# Reading the interface of a minibinder for a DUF3077 protein

Target, a DUF3077 domain-containing protein from Gammaproteobacteria: METEEAVNEHSGKPMTDETKTTPGVTYFYQGEGQTHPLFRIAEGIPCRSAREQASELMGYARDLSLTGLMDGDQQMLWASHYFAAMAKALLDDAELGLLR

Starting binder: MESSAERAAEMLELLRDEVERRAERGEDVEDQRRVVEALERFLERYGAETFERLARLFEVEVLE

A model of the two together, with the target as the first chain:
């Protein structure tokens, strides 16, 4: 039950930065040997908010990497890696939204 | 109406179920299981409200 036809009716016309949102087409956490990624960036996130959220995700990644190193906690180091991947995917998706 | 903690737990359970279904289809899911564990550690460390703000940024790809 999607309404993308109304949005796509005007395809090819870029929106301004103040109204641009993530298109929801960037996937991540595919992993080795997988044919399908586990996650996709949500559609409709305002691109400025996406940038702010990516900065927050990198903050979590830094905290987890430091704690993981100090405590010898390998799962926190993996978490740091995954949140950095999410932040990157979010920025990539927002960049696609800005190009439209 | 569900609390943030309840929504977070439900999302993690759905995610774990999807990962295990992929394993049953023959996919190598070791990395995906680690992602689930990482999200559980995140929930424990930062709390359910922070987790739910994170969860709004992405959707789980459920295979047919």
């Amino acid at each position: 039950m999607e309404t993308e036809e109304a949005v796509n009716e005007h395809s090819g016309k870029p929106m301004t930065d103040e109204t641009k949102t993530t298109p929801g087409v960037t996937y991540f956490y595919q992993g080795e040997g997988q044919t399908h990624p586990l996650f996709r960036i949500a559609e409709g996130i305002p691109c400025r908010s996406a940038r702010e959220q990516a900065s927050e995700l990198m903050g979590y990644a830094r905290d987890l990497s430091l704690t993981g190193l100090m405590d010898g906690d390998q799962q926190m180091l993996w978490a740091s890696h995954y949140f950095a991947a999410m932040a990157k995917a979010l920025l990539d998706d927002a960049e696609l939204g800005l190009l439209r | 109406m569900e609390s943030s903690a309840e929504r977070a737990a439900e999302m993690l359970e759905l995610l774990r179920d999807e990962v295990e279904r992929r394993a049953e289809r023959g996919e190598d899911v070791e990395d995906q299981r680690r992602v689930v564990e990482a999200l559980e550690r995140f929930l424990e460390r930062y709390g359910a409200e922070t987790f739910e703000r994170l969860a709004r940024l992405f959707e789980v790809e459920v295979l047919e």

The target site combines a helical face, including Tyr60, Met76, Tyr82 and Phe83, with a strand running from Leu38 to Ile41 and nearby loops. The binder meets it with three helices and a short strand.

All structures and outcomes here are computer predictions, not measurements. Each variant is made from, and compared with, the best design so far, called the template.

## 1. V19T + R53Y

What follows from threonine in the binder's first helix and tyrosine in its third?

Result: The variant is predicted to bind more weakly. Thr19 loses valine's contact with target Leu38. Tyr53 replaces a salt bridge to target Glu56 with hydrogen bonds to that residue and Gln53. Either change could be responsible.

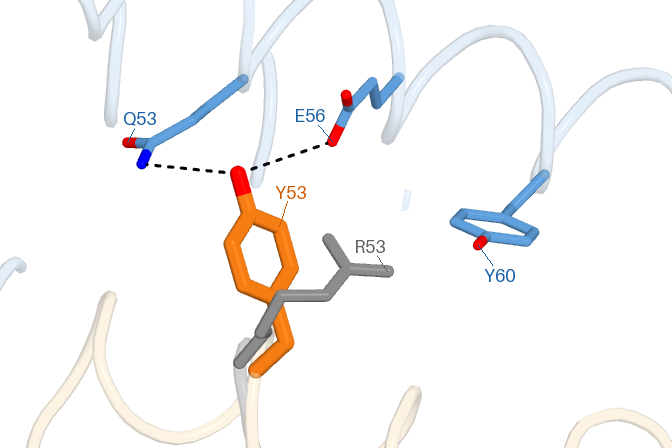
R53Y near target Gln53, Glu56 and Tyr60, with the old side chain gray, the new one orange and target residues blue. Each close-up shows one of several predicted models, with close polar atoms joined by dashes; the description keeps to bonds found in a majority of the models.

## 2. L54Q + L63Q

How do glutamines fare in the third helix and the tail?

Result: Predicted binding is about the same, and the template stays. Gln54 keeps target Phe83 but leaves Leu57 and Met86, while Gln63 lets go of target His36. Neither leucine appears essential.

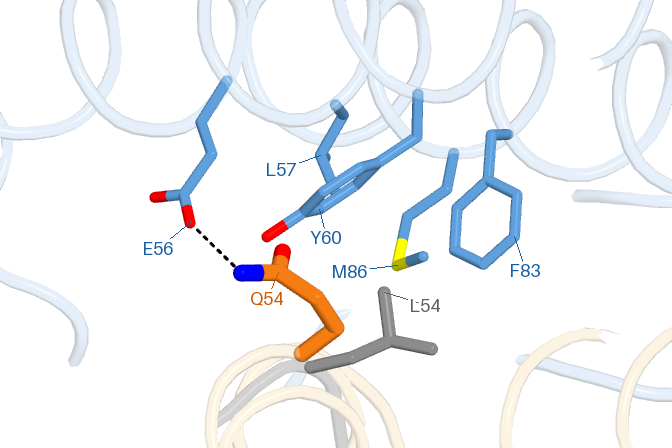
L54Q beside target Leu57, Phe83 and Met86.

## 3. R41L

What does exchanging arginine for leucine in the second helix do?

Result: It is expected to help, and this variant becomes the template. Binder Arg41 formed a salt bridge with target Asp73 and lay against Met76. Leucine gives up the bridge and rests on target Gln75 and Met76. A compact nonpolar side chain probably suits the methionine, and exposed salt bridges often contribute little.

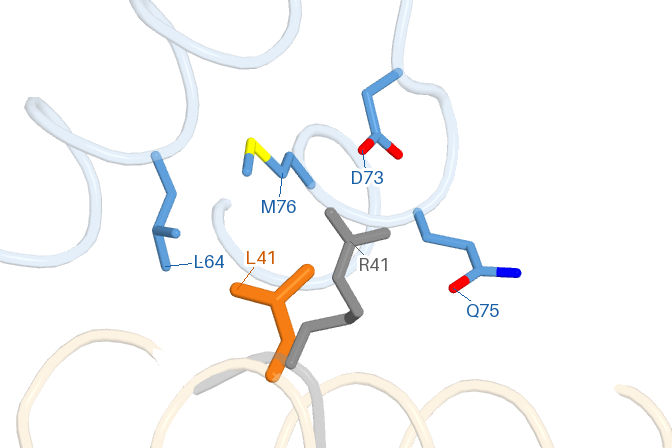
R41L among target Leu64, Asp73, Gln75 and Met76.

## 4. F58K

What if lysine replaces the phenylalanine in the binder's strand?

Result: The predicted loss is large. Binder Phe58 nestles against target Phe28, Phe39 and Met86, whereas lysine reaches only Met86. Losing both aromatic partners and putting a charge in nonpolar surroundings likely explains the cost.

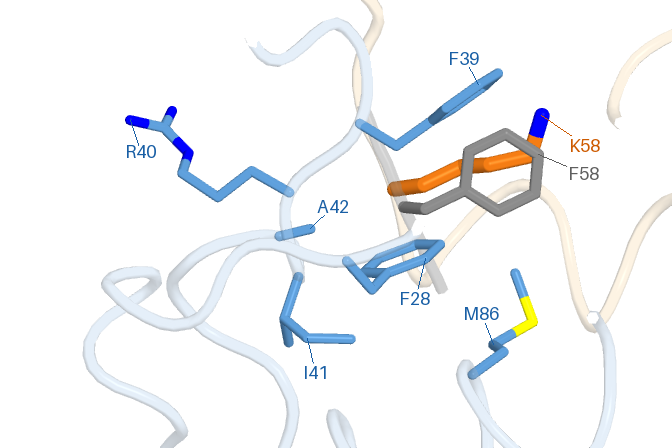
F58K with target Phe28, Phe39 and Met86.

## 5. E59V

How does valine compare with glutamate one step along the strand?

Result: No real change is predicted, so the template stands. Both residues touch target Arg40 and Ala42 and form a backbone hydrogen bond with Arg40. That bond needs no particular side chain, which may explain the tolerance.

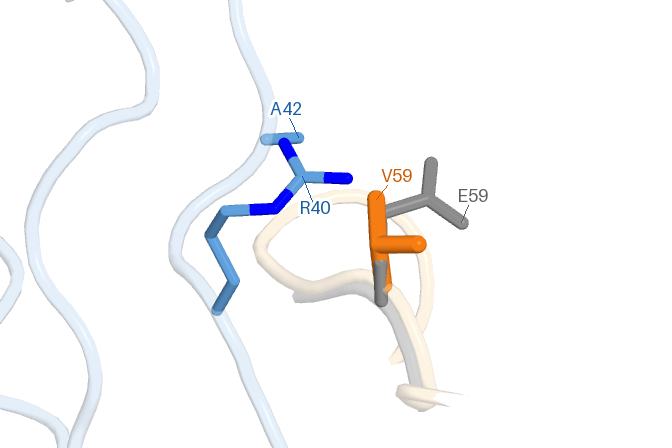
E59V next to target Arg40 and Ala42.

## 6. R22I + R45Y

What comes of replacing an arginine in each of the first two helices?

Result: The predicted effect is negative. Binder Arg22 hydrogen-bonded to the backbone of target His36 and Pro37; isoleucine makes no lasting contact. Tyr45 touches target Met76 but gives up arginine's salt bridge to Asp63 and hydrogen bond to Thr67. Two polar anchors vanish together, so their shares are unknown.

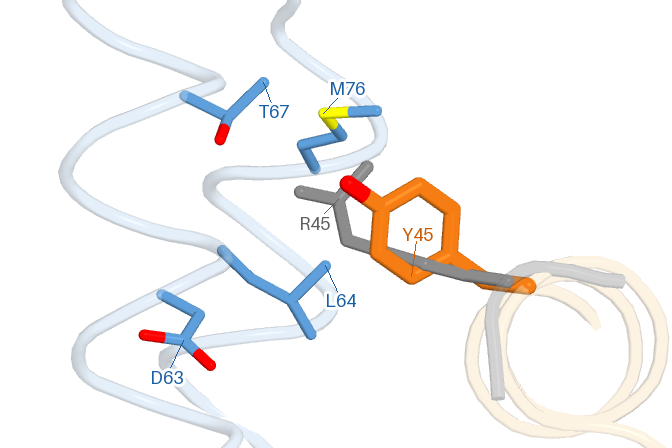
R45Y near target Asp63, Thr67 and Met76.

## 7. F42P

What happens with proline in the second helix?

Result: The variant is predicted to bind far worse. Binder Phe42 spans target Tyr60 and Phe83, while proline keeps only Phe83. Binder Ala38 and Leu39 also lose that ring. Proline cannot donate a helical backbone hydrogen bond, so it may distort the helix as well as shrink the contact.

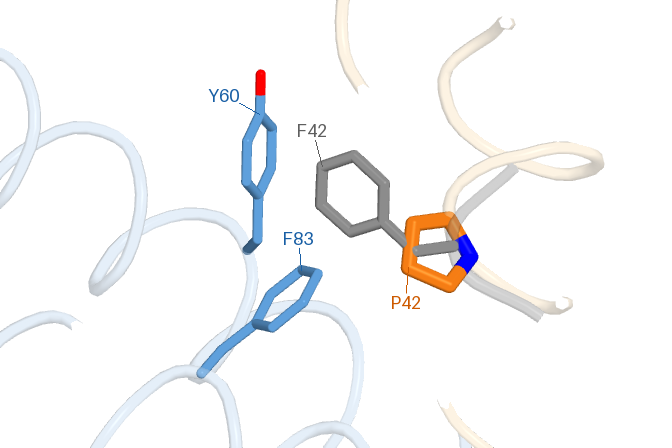
F42P facing target Tyr60 and Phe83.

## 8. R22F + Y46H + R53N

How does the binder respond to one edit in each helix?

Result: Together they are expected to hurt. Phe22 touches target His36 without arginine's backbone hydrogen bonds. His46 keeps target Tyr60 but loses Leu64 and the hydrogen bond to Asp63. Asn53 drops contacts that were already faint. The missing hydrogen bonds are plausible causes, though no edit is isolated.

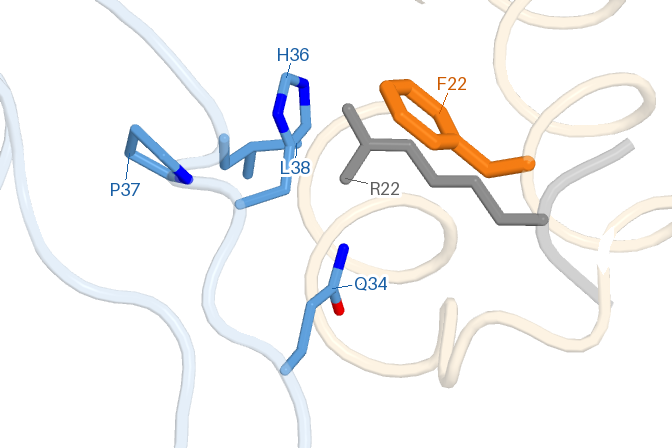
R22F beside target His36, Pro37 and Leu38.

## 9. F58M

What does methionine do in place of the strand's phenylalanine?

Result: Predicted binding holds roughly level, and the template is unchanged. Met58 keeps all three target partners, Phe28, Phe39 and Met86. Read alongside F58K, this suggests that the pocket needs nonpolar bulk but not necessarily a ring.

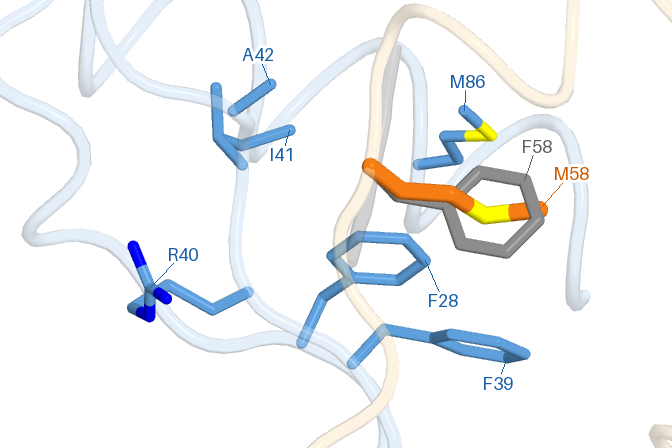
F58M with target Phe28, Phe39 and Met86.

## 10. A38F

What is the effect of enlarging an alanine in the second helix?

Result: The edit brings a predicted loss. Phe38 adds target Tyr82 and Met86 to alanine's partners, Ala79 and Phe83. However, binder Leu39 loses target Phe83, and binder Phe42 loses target Tyr60. The ring may crowd a close fit and push its neighbours away.

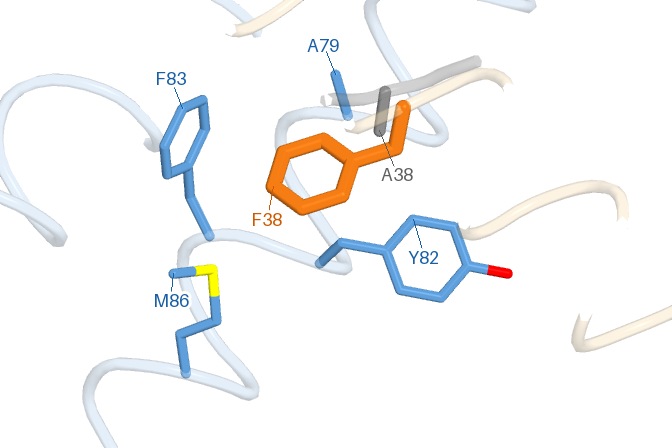
A38F against target Ala79, Tyr82, Phe83 and Met86.

## 11. M11Y + Q32N + V35I

How do one edit in the first helix and two in the second combine?

Result: This variant is predicted to bind more tightly and becomes the template. Ile35 keeps valine's hold on target Phe39 and Tyr82 and adds Phe28 and Gln30. Asn32 stays on target Leu38 and gains a hydrogen bond to Gln34. Tyr11 grazes target Phe39, where methionine had no lasting contact. Fuller packing around the aromatic residues may help, but the credit cannot be divided.

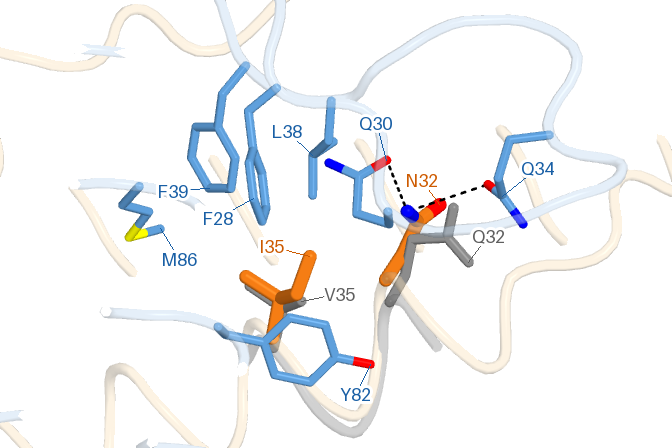
V35I and Q32N near target Phe28, Gln30, Gln34, Phe39 and Tyr82.

## 12. E59V

What does this strand edit do on the updated template?

Result: The predicted effect is neutral, and valine is not adopted. The backbone hydrogen bond to target Arg40 persists, as does contact with Arg40 and Ala42.

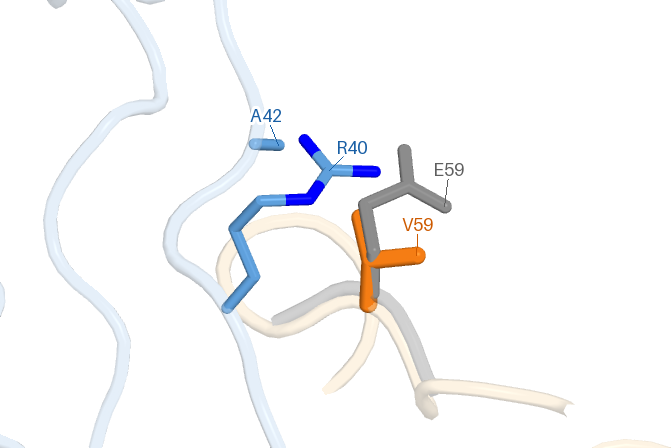
E59V alongside target Arg40 and Ala42.

## 13. R22Y + R34Y

What if tyrosines replace arginines in the first and second helices?

Result: The pair is predicted to bind worse. Tyr22 touches target Gln34, His36 and Leu38 and hydrogen-bonds to His36, but loses the bond to Pro37's backbone. Tyr34 keeps target Tyr82 and loses Trp78. Every variant replacing binder Arg22 shows a predicted loss, which hints that it matters, although each carries other edits.

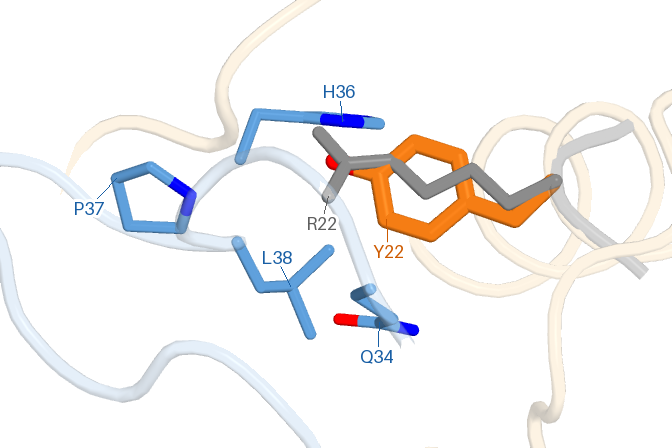
R22Y near target Gln34, His36, Pro37 and Leu38.

## 14. D31E

What does a longer acidic side chain do early in the second helix?

Result: Predicted binding barely moves, and the template is retained. Binder Asp31 touches target Gln30, while glutamate touches Tyr82 instead. The charge is the same, and one contact seems to offset the other.

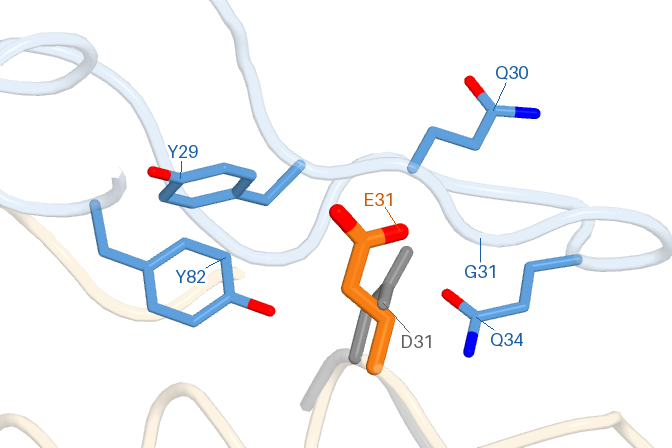
D31E with target Gln30 and Tyr82.

## 15. V60I + E61Q

How do isoleucine in the strand and glutamine just beyond it fare?

Result: They give a predicted gain and are carried into the template. Ile60 lies on target Phe39, as valine did. Gln61 keeps the backbone hydrogen bond to target Leu38 and adds contact with Pro37, but gives up the salt bridge to Arg40 and a hydrogen bond to His36. Closer nonpolar packing is possible, but the contacts do not clearly explain the gain.

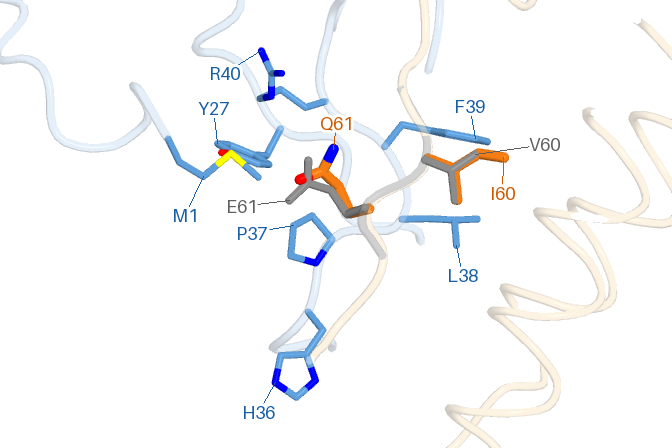
E61Q and V60I along target Tyr27, Pro37, Leu38, Phe39 and Arg40.

## 16. E59V

How does valine at position 59 behave beside the edited Ile60 and Gln61?

Result: Binding is predicted to be much the same, so the template stays. Here binder Glu59 forms a salt bridge with target Arg40. Valine loses it but keeps the backbone bond and packs against Arg40, suggesting that the charge is dispensable.

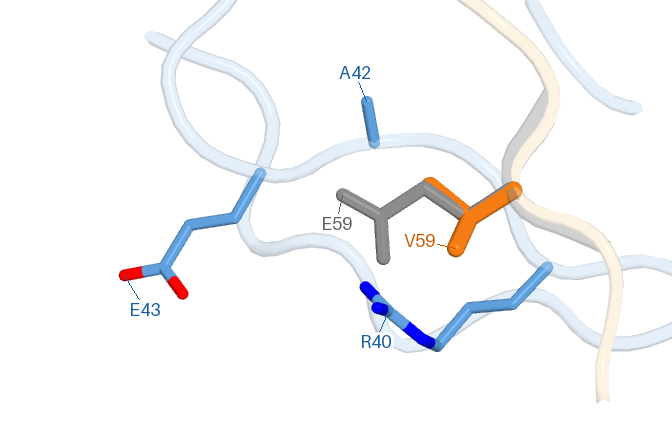
E59V by target Arg40, Ala42 and Glu43.

## 17. E27A + F42L

What follows from alanine in the binder's first loop and leucine in its second helix?

Result: There is no clear predicted change, and neither edit is kept. Ala27 loses glutamate's hydrogen bond to target His36. Leu42 still spans target Tyr60 and Phe83. Unlike proline, leucine suits a helix and reaches both rings, which probably accounts for the difference.

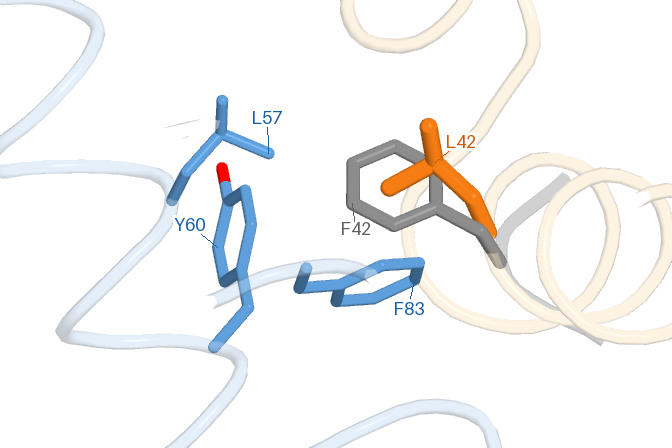
F42L near target Leu57, Tyr60 and Phe83.

## The best design

The best design comes from variant 15 and carries M11Y + Q32N + V35I + R41L + V60I + E61Q. It is predicted to bind far better than the starting binder.

Final binder: MESSAERAAEYLELLRDEVERRAERGEDVEDNRRIVEALELFLERYGAETFERLARLFEIQVLE

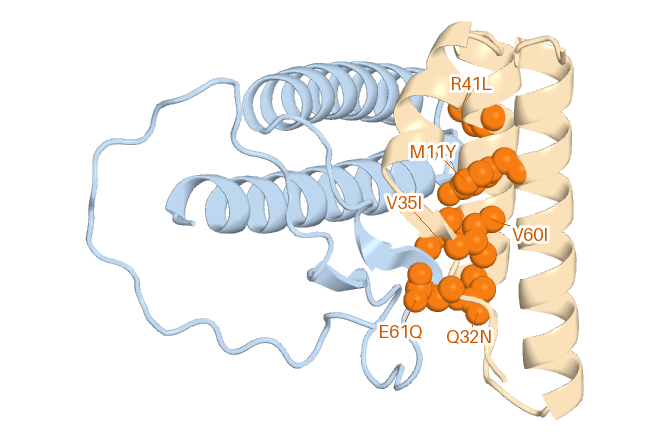
The final complex, with the target pale blue, the binder pale orange and side chains that differ from the start as orange spheres.

## What this target wants

The predictions favor a nonpolar core. Binder position 58 needs phenylalanine or methionine near target Phe39 and Met86. Position 42 suits phenylalanine, or apparently leucine, across target Tyr60 and Phe83. Leucine is preferred to arginine at 41, beside target Met76, and alanine to phenylalanine at 38. Isoleucines at 35 and 60 both meet target Phe39, though each arrives with other edits.

Around this core, the predictions favor keeping the backbone pairing of binder positions 59 and 61 with target Arg40 and Leu38. More tentatively, they support binder Arg22 at the target's His36–Pro37 backbone, and binder Arg45 and Tyr46 at target Asp63. Side chains at binder positions 27, 31, 54, 59 and 63 appear to have some freedom.

The clearest things to avoid are lysine in the pocket at 58 and proline in the helix at 42, followed by a bulky ring at 38.